# Designing a minibinder for small acid-soluble spore protein H

The target is small acid-soluble spore protein H (Minor) from Alicyclobacillaceae, or possibly one domain of it.

Target sequence: MSTESKLREVTDSGQTVNITLSNNKPHLSDGEGVQVVTGRIVSTNSPDVVQVQQTDGAPVPVPVSRILIIE

Starting binder sequence: SRLRRLVREVARRVLEAGDRDEFLRSGGEESPPGRSIAKQVLEAVRRKMPNVSEREVFTFAGEYLAEVAREARRRAQ

Co-folded model of the target and the binder:
């Protein structure tokens, strides 16, 4: 299943997921790899941004373009 | 191959999230931007498949990035 299809599925279901996000500093050689956010994905007014209602944290806006894996 | 498909999808998204033009100017998959993309791909893929071979992931990511670079060169002609 593609990441795009998975995003739609979990947004519709409201299930809690682990989201792996890119770190877009490709010129750095270390450290900043990927980030993980855990929560429920909620649509926003923009198709390019979702909100993640974190299990243990404040809601955070996440650009769709940063999403690498949803599980 | 399930791993190849996963690696290629993740690499596509890392490239889309980052500076595609910087990668294309840099001389390809062996450049510092290309290696950085491959490292992100490895880290992300290992979140889903913890026991994957680093060598296989870099091989598949490198193949994809080389394809992207070749296609960009063809379009610039």
């Amino acid at each position: 299943m593609s990441t795009e299809s998975k995003l739609r599925e979990v947004t519709d279901s409201g299930q809690t997921v682990n989201i792996t996000l890119s770190n877009n500093k490709p010129h750095l050689s270390d450290g900043e790899g990927v980030q993980v956010v855990t929560g429920r994905i909620v649509s926003t007014n923009s198709p390019d941004v979702v909100q993640v209602q974190q299990t243990d944290g404040a809601p955070v806006p996440v650009p769709v373009s940063r999403i690498l894996i949803i599980e | 191959s399930r791993l190849r498909r996963l690696v290629r999808e993740v690499a596509r998204r890392v490239l889309e999230a980052g500076d595609r033009d910087e990668f294309l100017r840099s001389g390809g998959e062996e450049s510092p931007p290309g290696r950085s993309i491959a490292k992100q791909v490895l880290e992300a893929v290992r979140r889903k498949m913890p026991n994957v071979s680093e060598r296989e992931v870099f091989t598949f990511a490198g193949e994809y990035l080389a394809e992207v670079a070749r296609e960009a060169r063809r379009r610039a002609q």

Every structure and every change in binding described here is computed, not measured.

1. Does E9I/R47A make the binder's association with the target less stable? In the starting design, our first parent, E9 on helix 1 hydrogen-bonds to target T3 and sits near the like-charged target E4, while R47 on helix 3 rests against target V36. Yes, association is predicted to become far less stable, and the parent stays. The variant has no reliable bound position. Isoleucine cannot make the glutamate's side-chain hydrogen bonds, which may matter, but either substitution could be responsible.

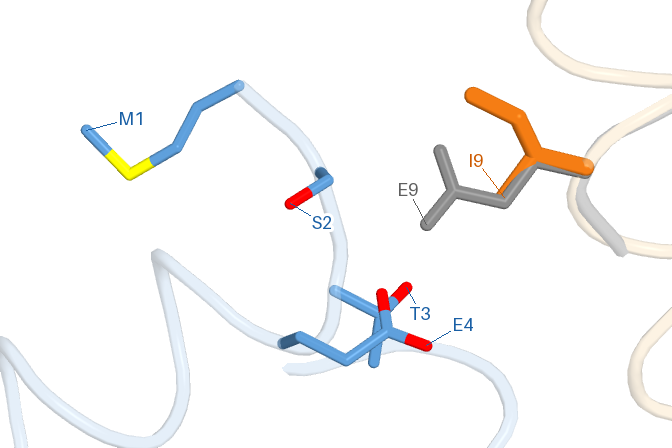
E9I is overlaid on the parent's pose beside target M1, S2, T3 and E4, with the old side chain gray, the new one orange and target residues blue. Only one of the repeated predictions is pictured each time, with dashes for its possible hydrogen bonds; the text goes by what most predictions agree on, which may be fewer bonds.

2. What is the likely effect of R47T, which replaces the arginine lying against target V36? A large gain in binding is predicted, and this variant becomes the parent. T47 keeps the V36 contact and adds a hydrogen bond to target T20, while backbone hydrogen bonds to the target shift around binder Q40 and E43. Threonine probably suits this spot because it offers both a methyl group for packing and a hydroxyl for a polar neighbour.

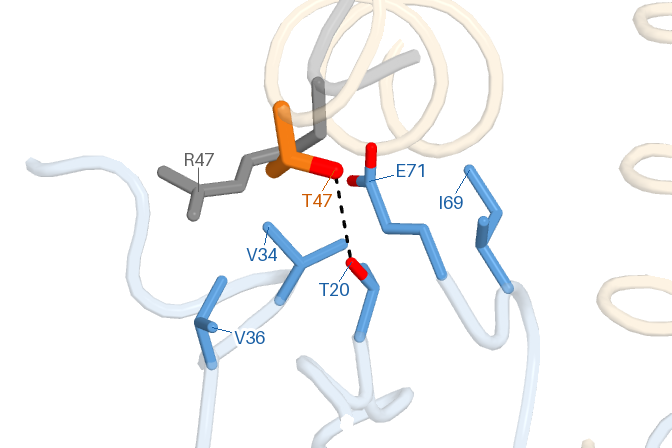
R47T is shown with target T20, V34, V36, I69 and E71.

3. What does K48V do to the strength of the complex? In the parent, this helix 3 lysine leans on target E71. The substitution strengthens the modelled complex and is carried forward. V48 touches both I69 and E71 of the target, binder L6 now reaches I69 too, and binder T47 settles against target T20. A compact, nonpolar side chain plausibly helps bury the hydrophobic I69.

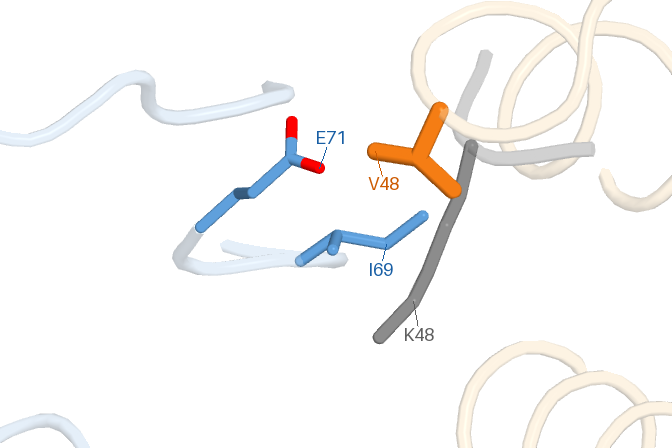
K48V is shown with target I69 and E71.

4. Is complex formation favoured or disfavoured by P33V/Q40L? Both positions lie on helix 3, where P33 makes no lasting target contact and Q40 now hydrogen-bonds to target N24. Formation is predicted to be favoured, and both substitutions join the parent. L40 lies against target G33, binder V10 gains target L68, and binder E43 touches target G31 and hydrogen-bonds to its backbone. V33 stays out of contact, so leucine covering the glycine is the more obvious explanation, although neither substitution is tested alone.

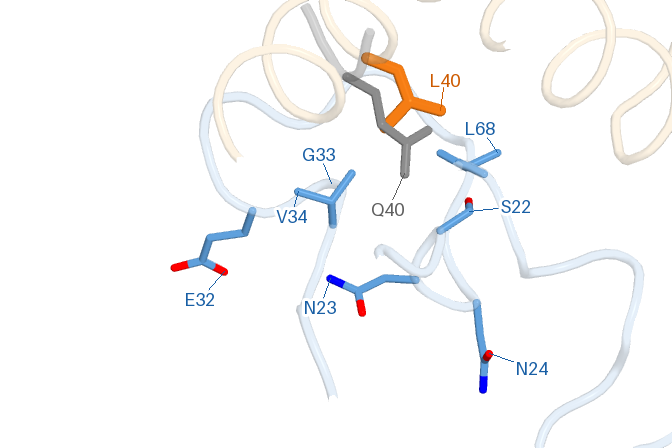
Q40L is shown with target S22, N23, N24, E32, G33, V34 and L68.

5. Does the E22D variant bind more tightly than the parent? E22 sits on helix 2, away from the target. No, it is expected to bind about as tightly, so the parent is kept. The shorter aspartate has the same charge and is likewise out of reach.

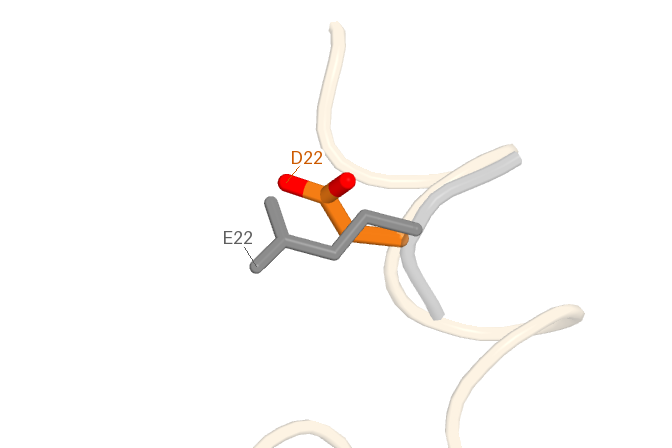
E22D is shown, with no target residue near enough to draw.

6. Should the V10M variant bind worse than the parent? V10, on helix 1, nestles against target L68 and I69. Yes, its predicted binding is far worse, and it is dropped. M10 still touches both residues, but binder L6 loses target I69 and binder E43 no longer packs against target G31. Methionine is hydrophobic too, so its extra length may be what disturbs the surrounding fit.

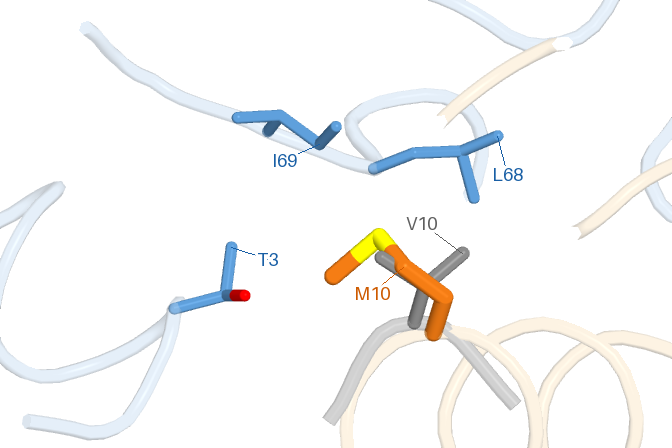
V10M is shown with target T3, L68 and I69.

7. Does K39N/A44L make association less stable? On helix 3, K39 forms a salt bridge with target D30, and A44 just grazes target T20, V34, L68 and I69. Yes, the computed association is much less stable, and the parent stands. No convincing bound arrangement emerges. Asparagine gives up the charge pairing and leucine may be too bulky for the space, but this round cannot separate the two.

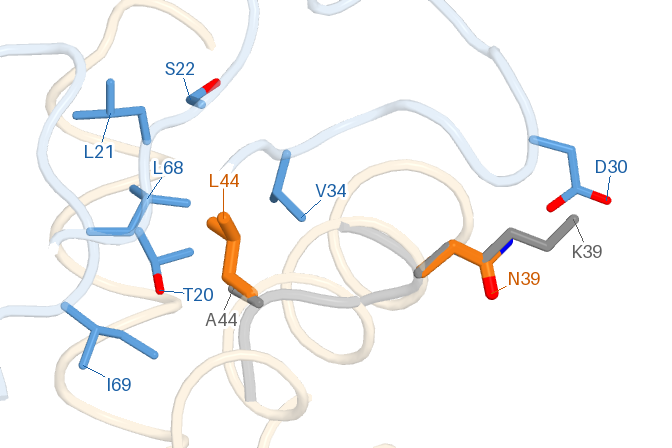
K39N/A44L is overlaid on the parent's pose near target T20, D30, V34, L68 and I69.

8. What is the likely effect of R13H/S36V? R13 on helix 1 touches target T3, pairs with target E4 and hydrogen-bonds to the target backbone at V64 and I67, whereas S36 on helix 3 has no regular target partner. A large loss in binding is likely, so neither substitution is kept. The variant cannot be placed on the target with confidence. Histidine is shorter than arginine and mostly uncharged, which makes it the main suspect, though S36V may contribute.

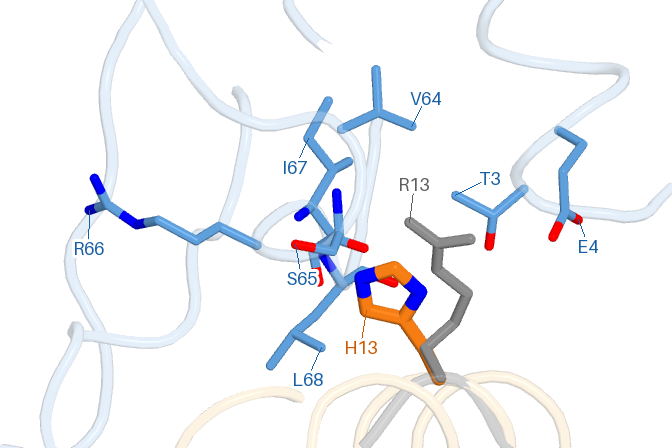
R13H is overlaid on the parent's pose near target T3, E4, V64 and I67.

9. What does V10Y, replacing the valine against target L68 and I69, do to the strength of the complex? It greatly weakens the predicted complex and is discarded. There is no trustworthy pose to inspect, but together with methionine, tyrosine suggests that this site has little room beyond a valine.

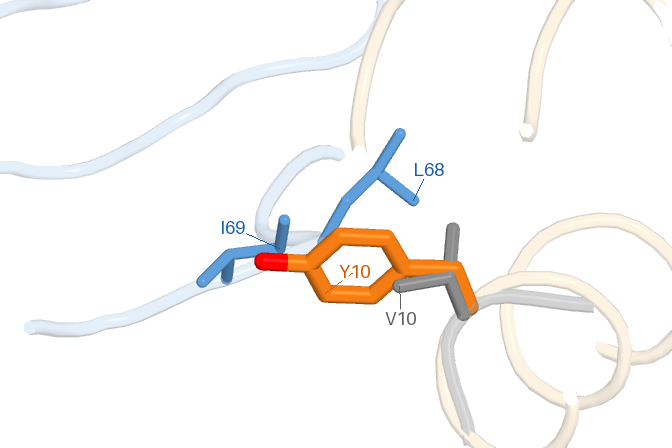
V10Y is overlaid on the parent's pose beside target L68 and I69.

10. Is complex formation favoured or disfavoured by P32Y, at a helix 3 proline with no persistent target contact? Neither: predicted formation is essentially unaffected, and the parent remains. Y32 finds no steady partner either, so its ring apparently adds nothing to the interface.

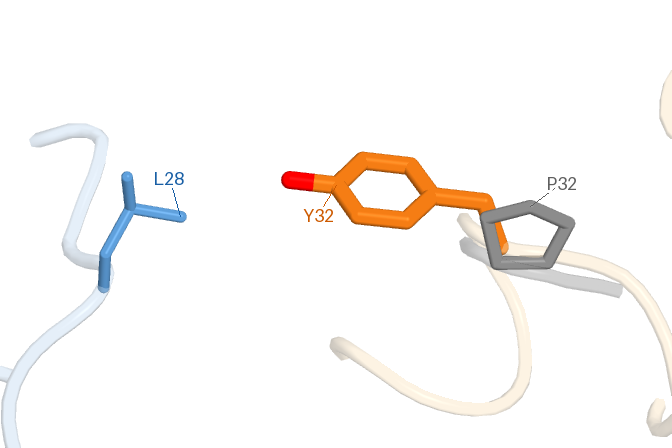
P32Y is shown with target L28.

11. Does the S36E/A44V variant bind more tightly than the parent? S36 is free of lasting target contacts, and A44 lightly brushes target T20, V34, L68 and I69. No, it is predicted to bind far less tightly and is set aside. E36 stays out of contact, while V44 presses against target V34, L68 and I69. Binder R13 gains target L68, but binder V10 loses it, and binder E43 loses its hydrogen bond to target G31. Valine may be wedging the surfaces out of position, though this pair alone cannot show that.

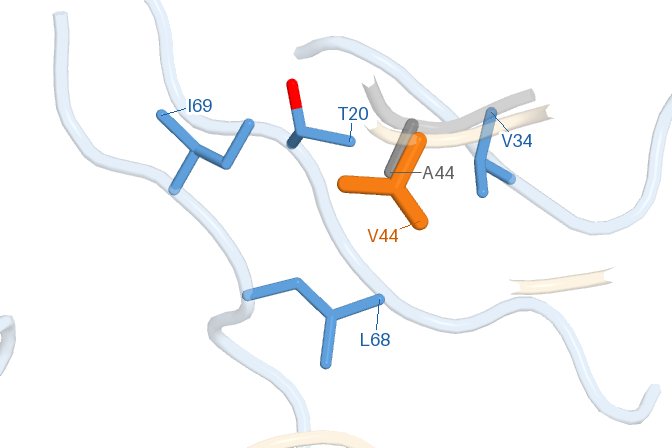
A44V is shown with target T20, V34, L68 and I69.

12. Should A44V by itself, replacing that same lightly touching alanine, make binding worse? Yes, far worse in the prediction, so alanine stays. V44 makes the same contacts as in the previous round, the same shifts follow, and binder T47 also stops packing against target T20. Valine is therefore enough to cause the loss without S36E. Alanine's light contact probably reflects a tight space rather than a cavity waiting to be filled.

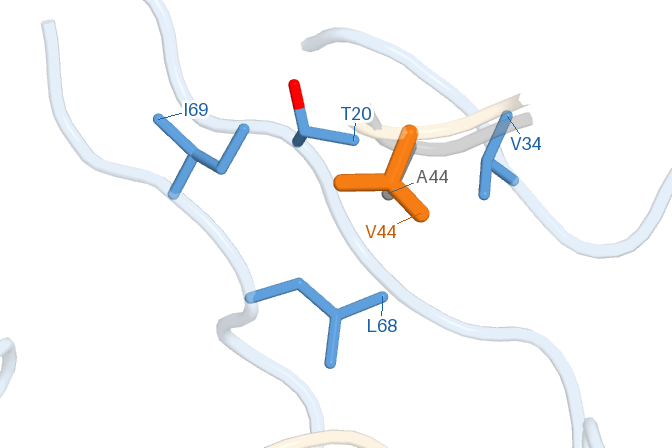
A44V alone is shown with target T20, V34, L68 and I69.

13. Does R13E/A44E make association less stable? R13 engages target T3, E4, V64 and I67, and A44 skims the mostly nonpolar patch around target L68. Yes, modelled association is far less stable, and the parent is unchanged. The variant has no dependable pose. E13 would be expected to repel target E4, and E44 would push a charge into a cramped, greasy site, so either could be enough.

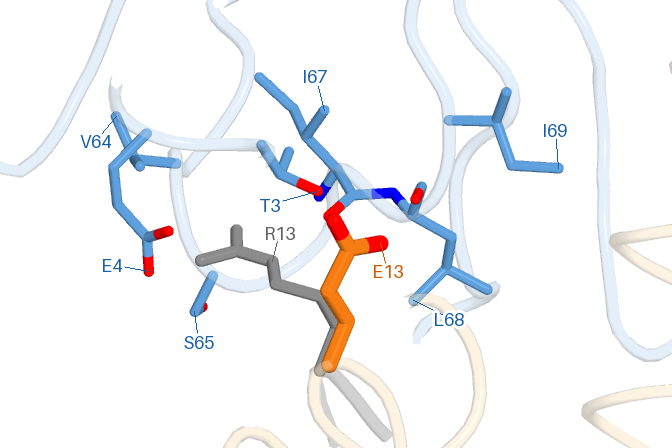
R13E is overlaid on the parent's pose near target T3, E4, V64 and I67.

14. What is the likely effect of A44D, at the alanine facing target T20, V34, L68 and I69? A large loss in binding is predicted, and the substitution is rejected. Again the bound position is uncertain. Even a short acid is larger than alanine, and stripping water from its charge probably adds to the cost of crowding.

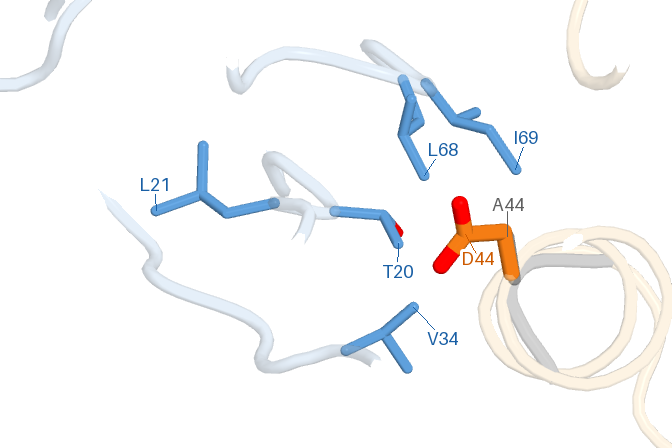
A44D is overlaid on the parent's pose near target T20, L21, V34, L68 and I69.

15. What does R5T do to the strength of the complex? R5 is on helix 1 but has no consistent contact with the target. Nothing notable happens to the computed strength, and the parent is retained. Binder T5 makes no lasting contact either, which suggests that this position contributes little.

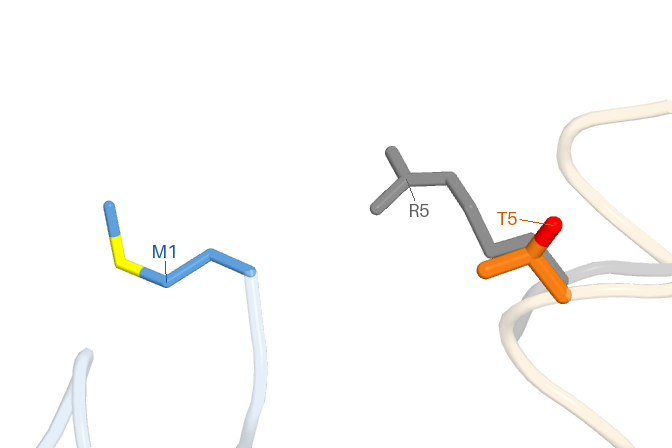
R5T is shown with target M1.

16. Is complex formation favoured or disfavoured by K39L, at the lysine paired with target D30? Neither, according to the prediction, so K39 stays. L39 gives up the salt bridge and gains no steady contact in return. The bridge seems dispensable, perhaps because water competes for both charges. That also points to A44L as the likelier cause of the loss in round 7.

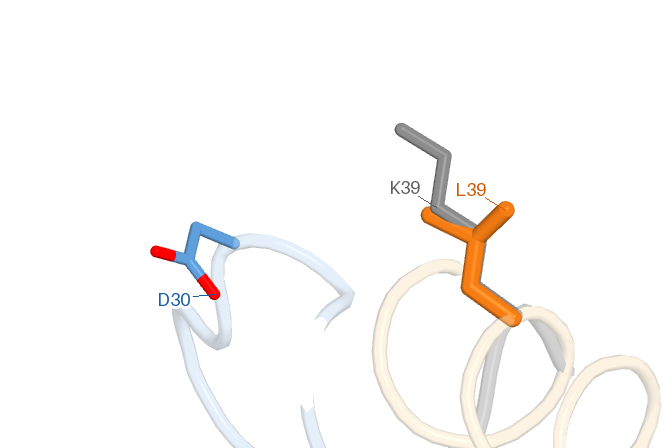
K39L is shown with target D30.

17. Does the E9D/V14D variant bind more tightly than the parent? On helix 1, E9 touches target S2 and hydrogen-bonds to target T3, close to target E4, while V14 rests on target L68. No, it is expected to bind much less tightly and is not kept. No clear docked position is found. D9 may be too short to keep the hydrogen bonds, and D14 would set a charge against a leucine, but their separate effects are unknown.

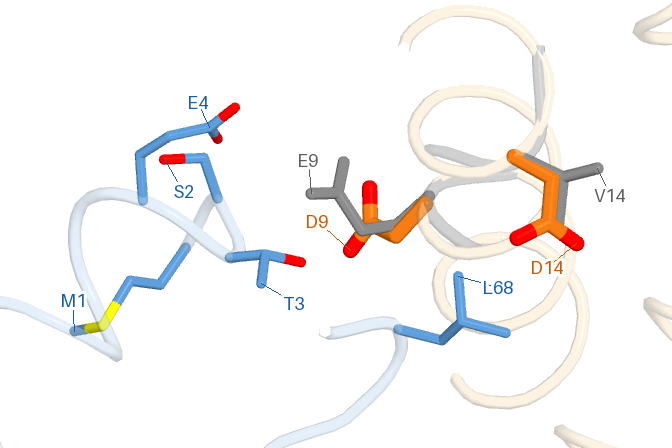
E9D/V14D is overlaid on the parent's pose near target M1, S2, T3, E4 and L68.

The best design carries P33V/Q40L/R47T/K48V. It is predicted to bind far better than the starting design, with a confidently modelled interface.

Final binder sequence: SRLRRLVREVARRVLEAGDRDEFLRSGGEESPVGRSIAKLVLEAVRTVMPNVSEREVFTFAGEYLAEVAREARRRAQ

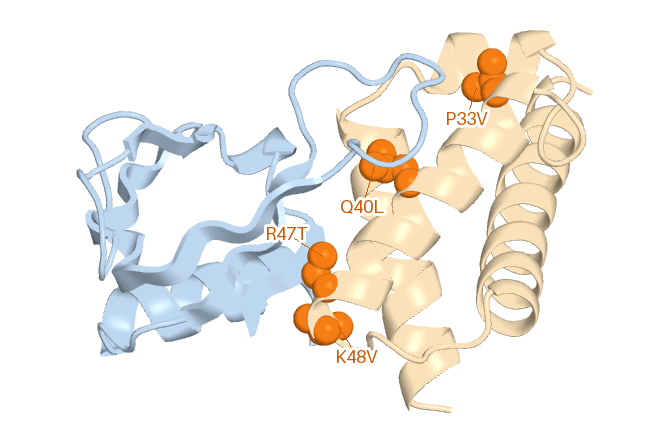
The final complex is shown with the target pale blue, the binder pale orange and the side chains that differ from the start as orange spheres.

So what does this target want from a binder? The predictions favour compact, nonpolar side chains around target L68 and I69: valines at binder positions 10, 14 and 48 and alanine at 44, with binder L6 alongside. They also favour threonine at 47, which can both pack and hydrogen-bond at target T20. Leucine at 40, over target G33, appears useful, though it is only tested together with P33V.

The modelled polar contacts rest on binder R13, which reaches target E4 and the backbone of V64 and I67. Binder R12 also pairs with E4, while binder E9 bonds to target T3 and binder E43 to the target backbone at G31 and G33. These look worth keeping, although positions 9 and 13 change only alongside other substitutions, and 12 and 43 are never varied.

Above all, the predictions argue against larger side chains at binder positions 10 and 44, and against acids facing the hydrophobic patch. The substitutions tried alone at 5, 22, 32 and 39 make little predicted difference.